User: The target is the head-to-tail stopper from Laroyevirus, possibly a single domain of it.

Target sequence: MIRVDFDVISSMVGPDIPPQRLPHAPRVGDEIELAASGDVFTVKTVTWMLPETIHDEAWVMVRLI

Starting antibody Fv, numbered sequentially along each chain: VH: QVQLQESGPGLVKPSETLSLTCTVSGGSIDSGSSKSTWIRQSPGKGLEWIGHIFYSGLTEYNPSLKSRLTISIDTSKTQFSLKLSSVTAADTAIYYCVRRNPEELIYIWGQGTMVTVSS VL: DIQMTQSPSSLSASVGDRVTITCQASQDIDNNLNWYQQKPGKAPKLLIYDASKLLTGVPSRFSGSGSGTDFTFTISSLQPEDIATYFCQHLDDTSWAFGGGTKVEIK

Structure prediction before any mutation:
């Protein structure tokens, strides 16, 4: 499982999406649907945040439109 | 209801460091709002994005200010801050803090604080 | 960087007039264009997001249209309380891009 943080950059109005643990990082062009609201976002960018040591976990920032 | 209030000195001398704090009060502040933003407004440049900090501590800065800029967050005090070093008259502006309100799903602005850079 | 060019820089109109403000993006931004109202001494207030969507509580005399590079903000019947400066704004990936503003006054 990998930590994924989200940043919704396409609109001034829309939900905050809390960090998730996913089997793998989303890819650019993937669609993300929120079950509660039915809102759908498209992955614009995926940025890997690499720790300095192998003992810490990598995580991903996903920007949504 | 979530409210933002800027605080700090209104007058800063040239070459010194401008330091401001945004206090977040009311509503839920520890869950859905991960991006805390500074924007300034001056007669010469209008509205200008300064930068922001995520709840994680990750920062992103306006490239034109990056070398002089530090944004930090203190979650125990529900505050985030701005430090801008080596200020000049060009840094005279109204400074706003801006955050997403998770309950209304919109960005909320503070009322702004005037900072004058003058001898 | 995406530049937002807003026009006119100021205008003067009578109560009841139709007011139109335009904003042009330096490249295609689809519908990611917002409109703000700023009254003297106050912070900017979001009125319209995603080019045409009114925020809850915003009077229906305010409207927005456009996509791509050319956007229009309209006040169908100007009211005295609409004296303000209006700004367009785009989220440029991680940053905010603002138009230069339009000061609206009553004759």
């Amino acid at each position: 499982m990998i930590r994924v943080d989200f940043d919704v950059i396409s609109s001034m109005v829309g939900p905050d999406i809390p960090p998730q643990r996913l089997p793998h990082a989303p890819r650019v062009g993937d669609e993300i649907e929120l079950a509660a609201s039915g809102d759908v976002f498209t992955v614009k960018t995926v940025t890997w945040m690499l720790p300095e040591t192998i003992h810490d976990e990598a995580w991903v920032m996903v920007r949504l439109i | 209801q979530v409210q933002l209030q800027e605080s700090g000195p209104g007058l800063v001398k040239p070459s010194e460091t401008l330091s401001l704090t945004c206090t977040v009060s009311g509503g839920s502040i520890d869950s859905g709002s991960s991006k805390s933003t500074w924007i300034r407004q001056s007669p010469g440049k209008g509205l200008e994005w300064i930068g922001h900090i995520f709840y994680s501590g990750l920062t992103e800065y306006n490239p034109s200010l990056k070398s002089r800029l530090t944004i930090s967050i203190d979650t125990s005090k529900t505050q985030f801050s701005l430090k801008l070093s080596s200020v000049t008259a060009a840094d005279t502006a109204i400074y706003y803090c801006v955050r997403r309100n998770p309950e209304e799903l919109i960005y909320i602005w503070g009322q702004g604080t005037m900072v004058t850079v003058s001898s | 960087d995406i530049q937002m060019t807003q026009s006119p820089s100021s205008l003067s109109a009578s109560v009841g007039d139709r007011v139109t403000i335009t904003c042009q993006a330096s490249q295609d931004i689809d519908n990611n264009l917002n409109w703000y109202q700023q009254k003297p001494g106050k912070a900017p207030k979001l009125l319209i997001y995603d080019a045409s969507k009114l925020l809850t509580g915003v009077p229906s005399r305010f409207s927005g249209s456009g996509s791509g590079t050319d956007f229009t903000f309209t006040i169908s019947s100007l009211q005295p309380e609409d004296i303000a400066t209006y700004f367009c704004q785009h989220l440029d990936d991680t940053s905010w891009a603002f138009g230069g503003g339009t000061k609206v006054e009553i004759k």

Expert: Every structure and binding outcome here is a computational prediction, not a measurement.

User: What does light-chain Leu91→Ile do?

Expert: Computed binding goes down. Leu91, in CDR-L3, rests against target Ile9 and Met12, whereas isoleucine yields no reliable model of the complex. Branching nearer the backbone may fit poorly here. The starting design remains the reference.

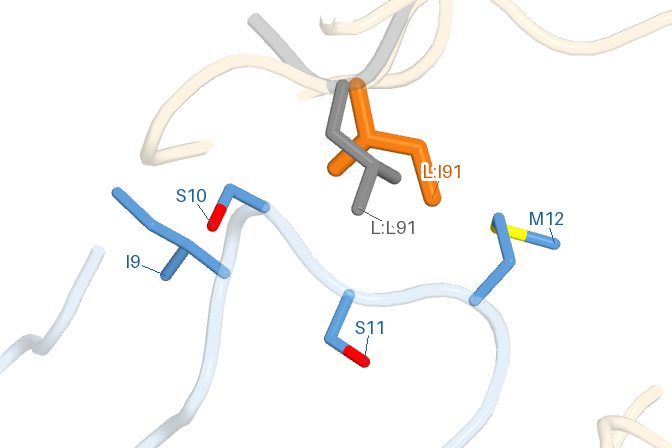
Light-chain Leu91→Ile near target Ile9 and Met12, with the old side chain gray, the new orange and the target blue. Only one of the repeated predictions is pictured each time, with dashes for its possible hydrogen bonds; the text follows the consensus of the predictions, so the two can differ.

User: What about heavy-chain Arg100→Lys / light-chain Asn32→His?

Expert: This design comes out ahead in the prediction and becomes the reference. In CDR-H3, Lys100 keeps arginine's hydrogen bond to the target's Gly14 backbone. In CDR-L1, Asn32 only grazes target Ile9 and Ser10, while His32 lies against Ser10 and hydrogen-bonds to its backbone. That bond may help, though neither substitution is tested alone.

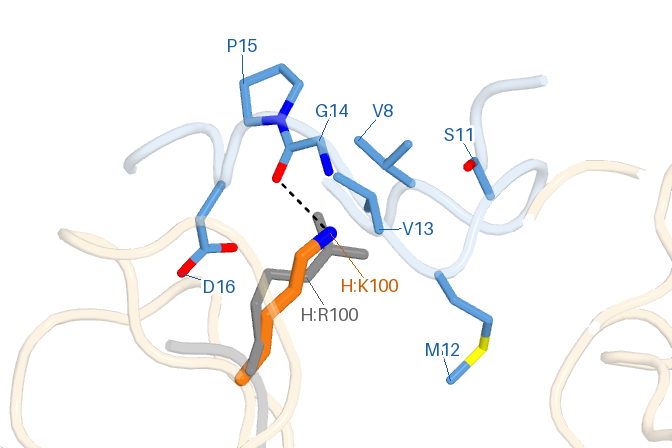
Heavy-chain Arg100→Lys beside target Val13, Gly14 and Asp16.

User: And heavy-chain Ser56→Asn / Pro102→Thr?

Expert: The pair is predicted to be damaging and is dropped. Position 56, in CDR-H2, trades contact with target Trp59 for a hydrogen bond to Asp5. Position 102 skims target Asp16 either way. Other hydrogen bonds also appear, so the loss may reflect the missing Trp59 contact or a CDR-H3 loosened without proline.

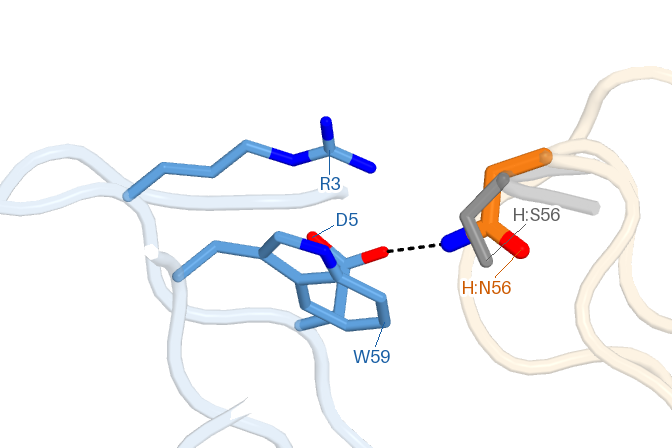
Heavy-chain Ser56→Asn with target Arg3, Asp5 and Trp59.

User: How does heavy-chain Phe54→Trp fare?

Expert: Computed binding goes down sharply. Phe54 sits against Asp7 and Met61 on the target's strands, and tryptophan gives no trustworthy bound structure. Its larger ring system may not fit.

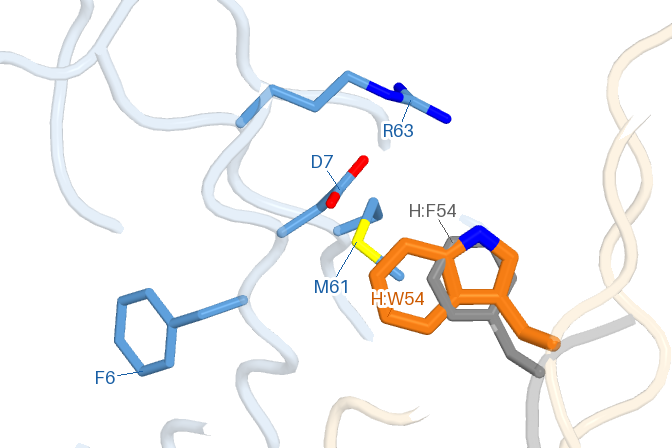
Heavy-chain Phe54→Trp near target Asp7, Met61 and Arg63.

User: What happens with heavy-chain Pro102→Ser / Tyr107→Lys?

Expert: It comes out far behind in the prediction. Ser102 only brushes target Pro15 and Asp16. Lys107 still touches target Met12, but lacks the aromatic face that generally suits methionine. Heavy-chain Lys100 gains a salt bridge to target Asp16, while light-chain His32 loses its hydrogen bond. Either substitution could be responsible.

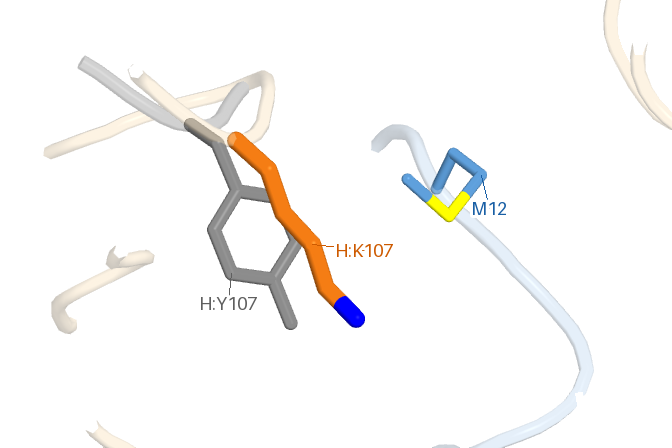
Heavy-chain Tyr107→Lys beside target Met12.

User: And heavy-chain Gly32→Ala / Phe54→Lys?

Expert: The prediction puts this far behind, with no dependable placement on the target. Gly32, in CDR-H1, lies just within reach of target Asp5 and Pro19. Alanine might strain that loop, or charged lysine might replace the ring against Met61 poorly.

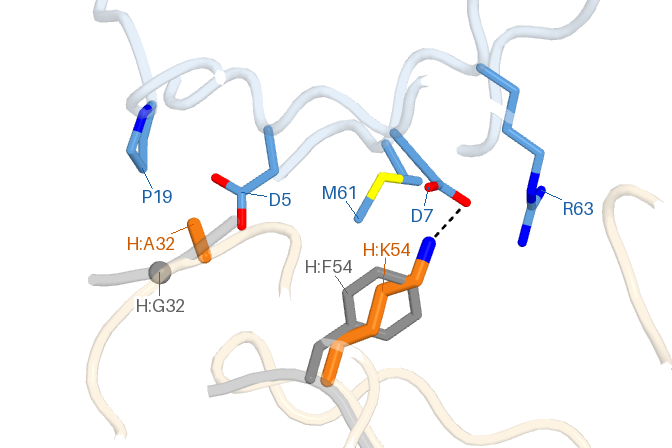
Heavy-chain Gly32→Ala / Phe54→Lys near target Asp5, Asp7, Pro19 and Met61.

User: What about heavy-chain Leu105→Glu / Ile106→Val?

Expert: Computed binding goes up, making this the reference. Glu105 keeps leucine's contact and backbone-to-backbone hydrogen bond with target Gly14, and also reaches Pro15. The smaller Val106 still meets target Val13. Elsewhere, heavy-chain Ser33 gains a backbone hydrogen bond to target Asp16, and heavy-chain Tyr55 engages target Arg3 and Pro19. The pair may let the antibody settle more snugly.

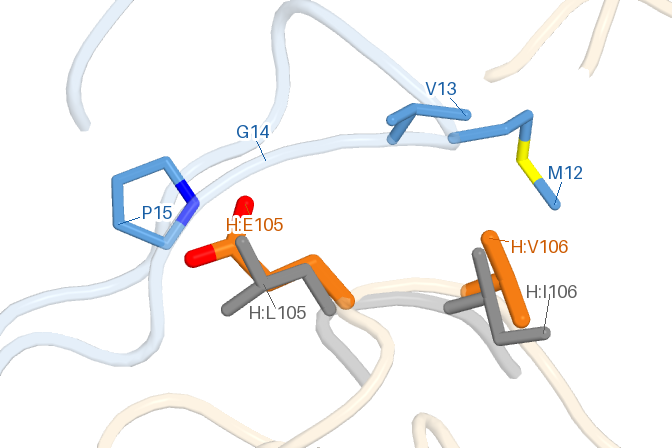
Heavy-chain Leu105→Glu / Ile106→Val along target Val13, Gly14 and Pro15.

User: What does heavy-chain Ser31→Gly do?

Expert: It is predicted to be advantageous and joins the reference. Serine grazes target Asp16, glycine grazes Asp16 and Pro19, and light-chain Asp50 loses its hydrogen bond to target Ser11. These contacts don't explain the gain, though glycine may let CDR-H1 bend more comfortably.

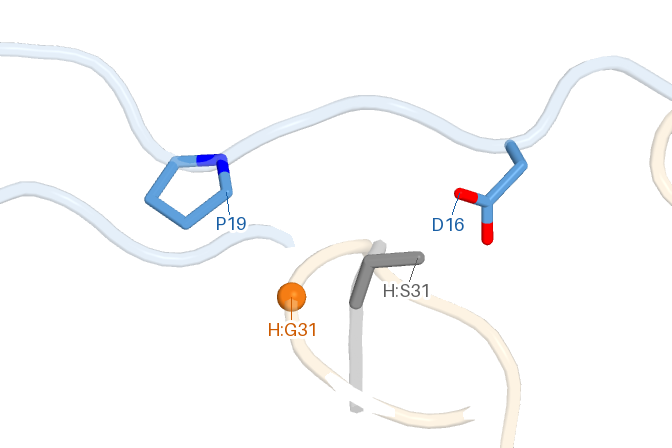
Heavy-chain Ser31→Gly near target Asp16 and Pro19.

User: And heavy-chain Gly31→Leu / Pro102→Asn?

Expert: Computed binding goes down steeply. Asn102 sits closer against target Asp16, but Leu31 makes no lasting contact. Heavy-chain Ser33 loses its contact with target Phe6 and its backbone hydrogen bonds with Asp16 and Ile17, suggesting a displaced CDR-H1.

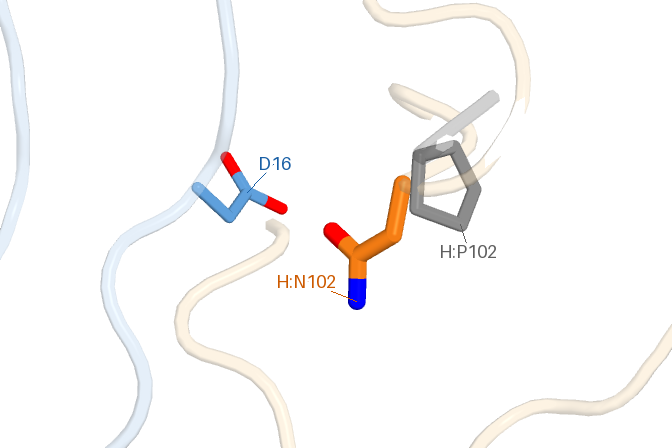
Heavy-chain Pro102→Asn beside target Asp16.

User: How does heavy-chain Ser34→Pro / light-chain Tyr49→Pro fare?

Expert: It comes out behind in the prediction. Ser34 hydrogen-bonds to target Asp16 through both backbone and side chain. Proline has neither an amide hydrogen nor a hydroxyl, so it merely touches Asp16, and neighbouring Ser33 loses contacts too. Framework position 49 still meets target Val13. The lost bonds plausibly matter, though either proline could contribute.

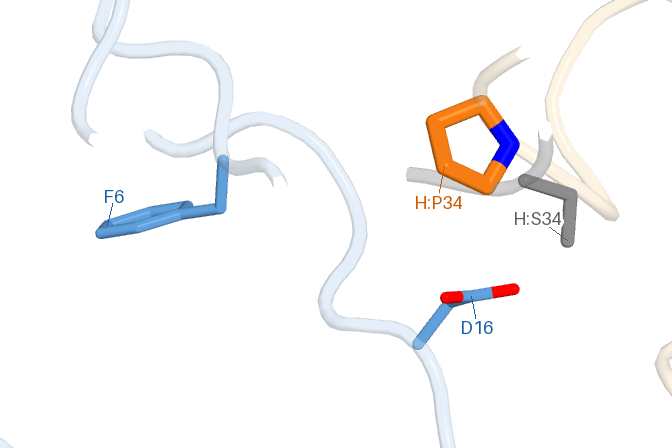
Heavy-chain Ser34→Pro near target Phe6 and Asp16.

User: What about heavy-chain Tyr55→Glu / Glu105→Met?

Expert: The combination is predicted to be very damaging. Tyr55 lies against target Asp5 and hydrogen-bonds to it and Arg3. Glu55 holds neither, perhaps being too short or repelled by Asp5. Met105 preserves the contacts with target Gly14 and Pro15, so position 55 is the likelier cause.

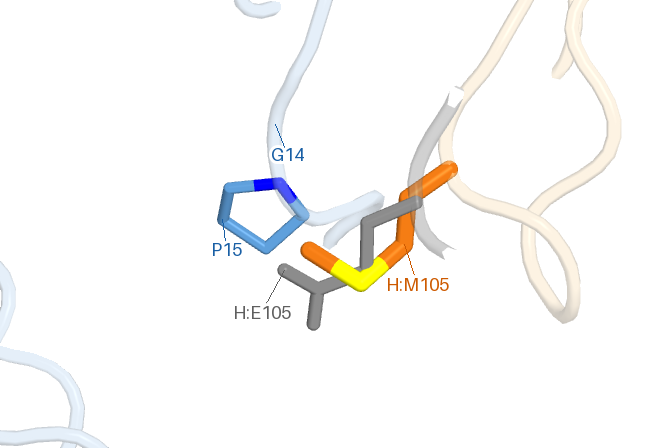
Heavy-chain Glu105→Met beside target Gly14 and Pro15.

User: What happens with light-chain His32→Arg / Tyr49→Leu?

Expert: Computed binding goes down a long way. Arg32 touches target Ser10 and reaches Ile65, but lacks histidine's bond to the Ser10 backbone. Leu49 adds target Met12 to its Val13 contact. Heavy-chain Ser34 and Tyr55 each lose a hydrogen bond, so the extra packing may come with a shifted fit.

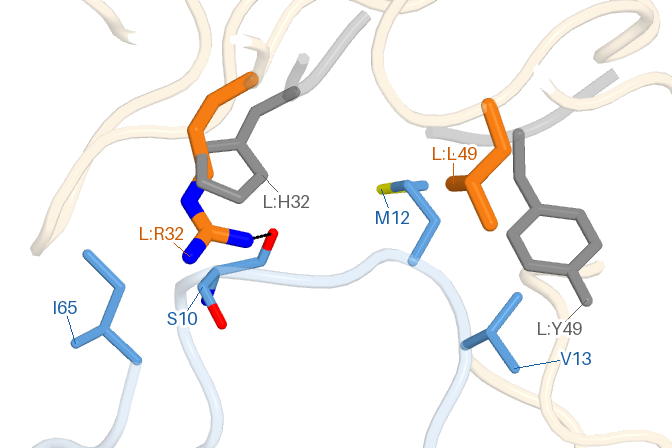
Light-chain His32→Arg / Tyr49→Leu with target Ser10, Met12, Val13 and Ile65.

User: And heavy-chain Ser33→Arg / light-chain His32→Ile?

Expert: This falls far behind in the prediction. Ser33 nestles against target Phe6 and Ile17, hydrogen-bonding with Asp16 and Ile17. Arg33 instead lies on Asp5 and Pro19, near the target's likewise positive Arg3. Ile32 touches target Ser10, but its side chain cannot hydrogen-bond. Both changes could hurt.

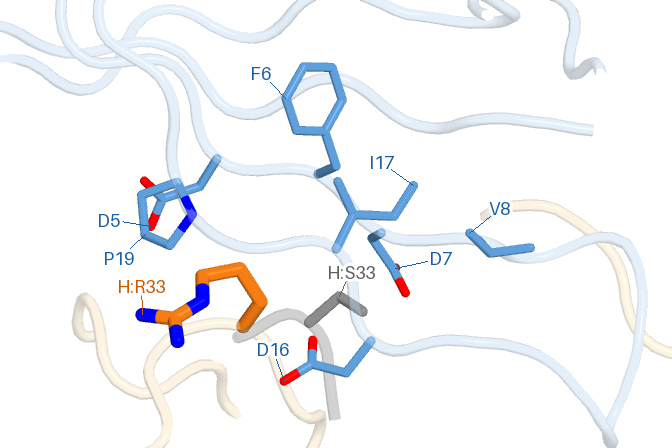
Heavy-chain Ser33→Arg among target Asp5, Phe6, Ile17 and Pro19.

User: What does heavy-chain Tyr107→His do?

Expert: It is predicted to be severely damaging. Histidine still touches target Met12, yet heavy-chain Ser33 and Ser34 lose bonds to target Ile17 and Asp16, respectively. Together with the lysine result, this suggests Met12 needs a broad, largely nonpolar ring here.

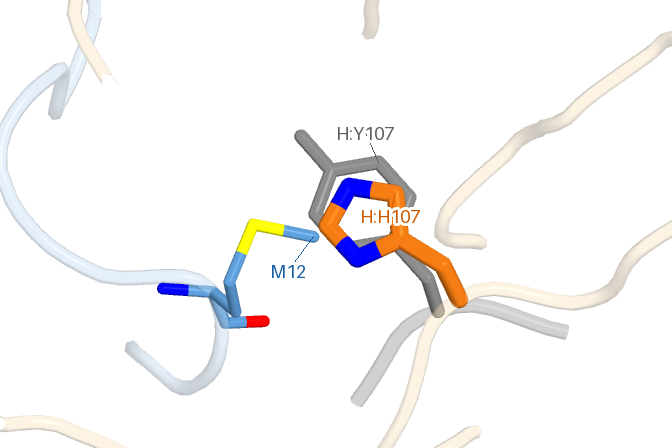
Heavy-chain Tyr107→His beside target Met12.

User: How does heavy-chain Tyr55→Arg fare?

Expert: Computed binding goes down heavily. Arginine forms no stable contact in place of tyrosine's bonds to target Arg3 and Asp5, and heavy-chain Ser33 loosens from Ile17. With glutamate also faring poorly, this oppositely charged target pair seems to prefer a neutral hydroxyl on a ring.

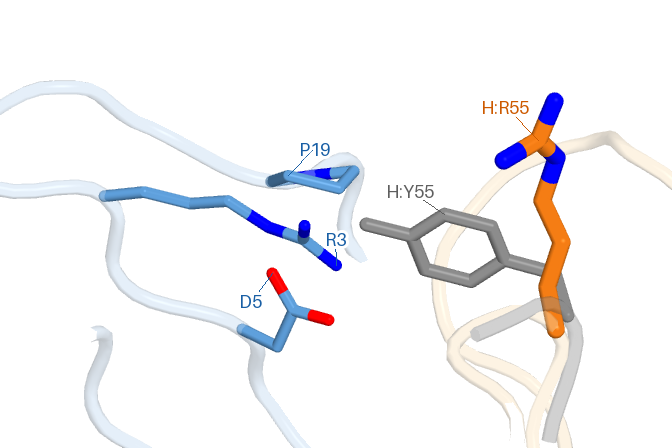
Heavy-chain Tyr55→Arg near target Arg3, Asp5 and Pro19.

User: What about heavy-chain Tyr55→Arg / light-chain Ser52→Thr?

Expert: It too comes out far behind in the prediction. Arg55 now rests on target Pro19, still without tyrosine's hydrogen bonds. Position 52, in CDR-L2, makes no consistent target contact as either residue, and threonine brings no evident rescue.

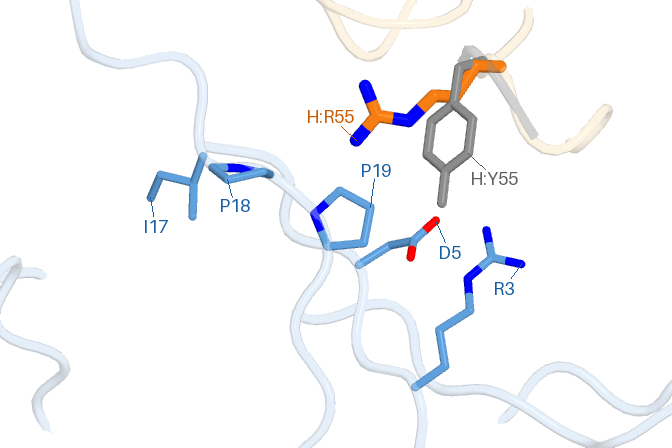
Heavy-chain Tyr55→Arg with target Arg3, Asp5 and Pro19.

User: And heavy-chain Ser33→Phe?

Expert: The substitution is predicted to be highly damaging. Phe33 keeps the backbone hydrogen bond to target Asp16 but leaves Phe6 and Ile17 for Pro18 and Pro19. Heavy-chain Tyr55 also loses target Arg3 and Asp5. Like arginine, phenylalanine seems too bulky for serine's niche.

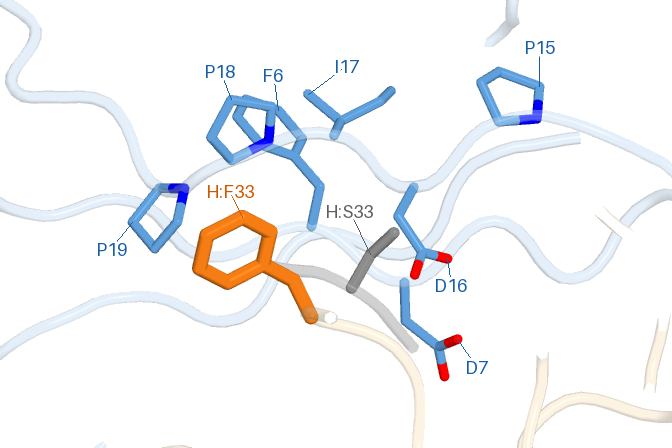
Heavy-chain Ser33→Phe among target Phe6, Asp16, Ile17, Pro18 and Pro19.

User: Which design is best overall?

Expert: The one carrying heavy-chain Ser31→Gly / Arg100→Lys / Leu105→Glu / Ile106→Val and light-chain Asn32→His. It comes out far ahead of the start in the prediction, with a confidently modelled interface.

Its sequence: VH: QVQLQESGPGLVKPSETLSLTCTVSGGSIDGGSSKSTWIRQSPGKGLEWIGHIFYSGLTEYNPSLKSRLTISIDTSKTQFSLKLSSVTAADTAIYYCVRKNPEEEVYIWGQGTMVTVSS VL: DIQMTQSPSSLSASVGDRVTITCQASQDIDNHLNWYQQKPGKAPKLLIYDASKLLTGVPSRFSGSGSGTDFTFTISSLQPEDIATYFCQHLDDTSWAFGGGTKVEIK

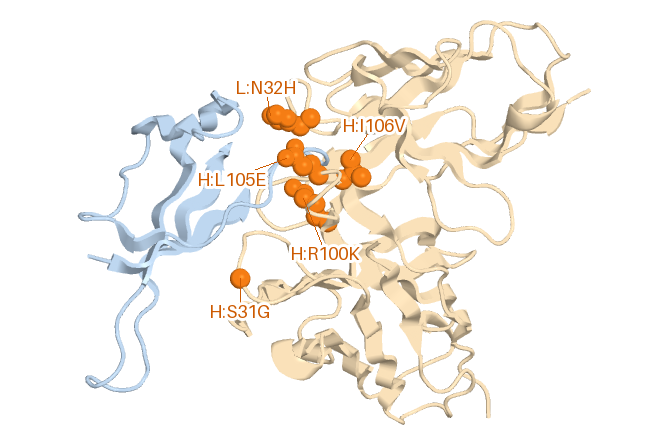
The whole final complex, with the target pale blue, the antibody pale orange and side chains that differ from the start as orange spheres.

User: What does this target want from a binder?

Expert: The predictions favor a close fit along the target's Ile9 to Pro19 loop. Target Met12 is surrounded by heavy-chain Tyr107 and light-chain Asn34, Leu91 and Trp96, and target Val13 meets heavy-chain Val106 and light-chain Tyr49. The loop's backbone takes hydrogen bonds from light-chain His32 and heavy-chain Lys100 and Glu105. For target Asp16 and Ile17, the predictions favor a compact heavy-chain CDR-H1, with flexible Gly31 and small, hydrogen-bonding Ser33 and Ser34.

On the target's strands, they favor heavy-chain Phe54 against Met61 and Tyr55 bridging Arg3 and Asp5. Salt bridges, untested by substitution, join heavy-chain Lys35 and Glu60 and light-chain Asp93 to target Asp7, Arg63 and Lys44, respectively.

The predictions argue against bulk at heavy-chain 33, a larger ring at 54, charge at 55, more polar replacements at 107, and isoleucine at light-chain 91. Replacing heavy-chain Pro102 or light-chain His32 or Tyr49 also looks unfavorable, though those changes appear only alongside others.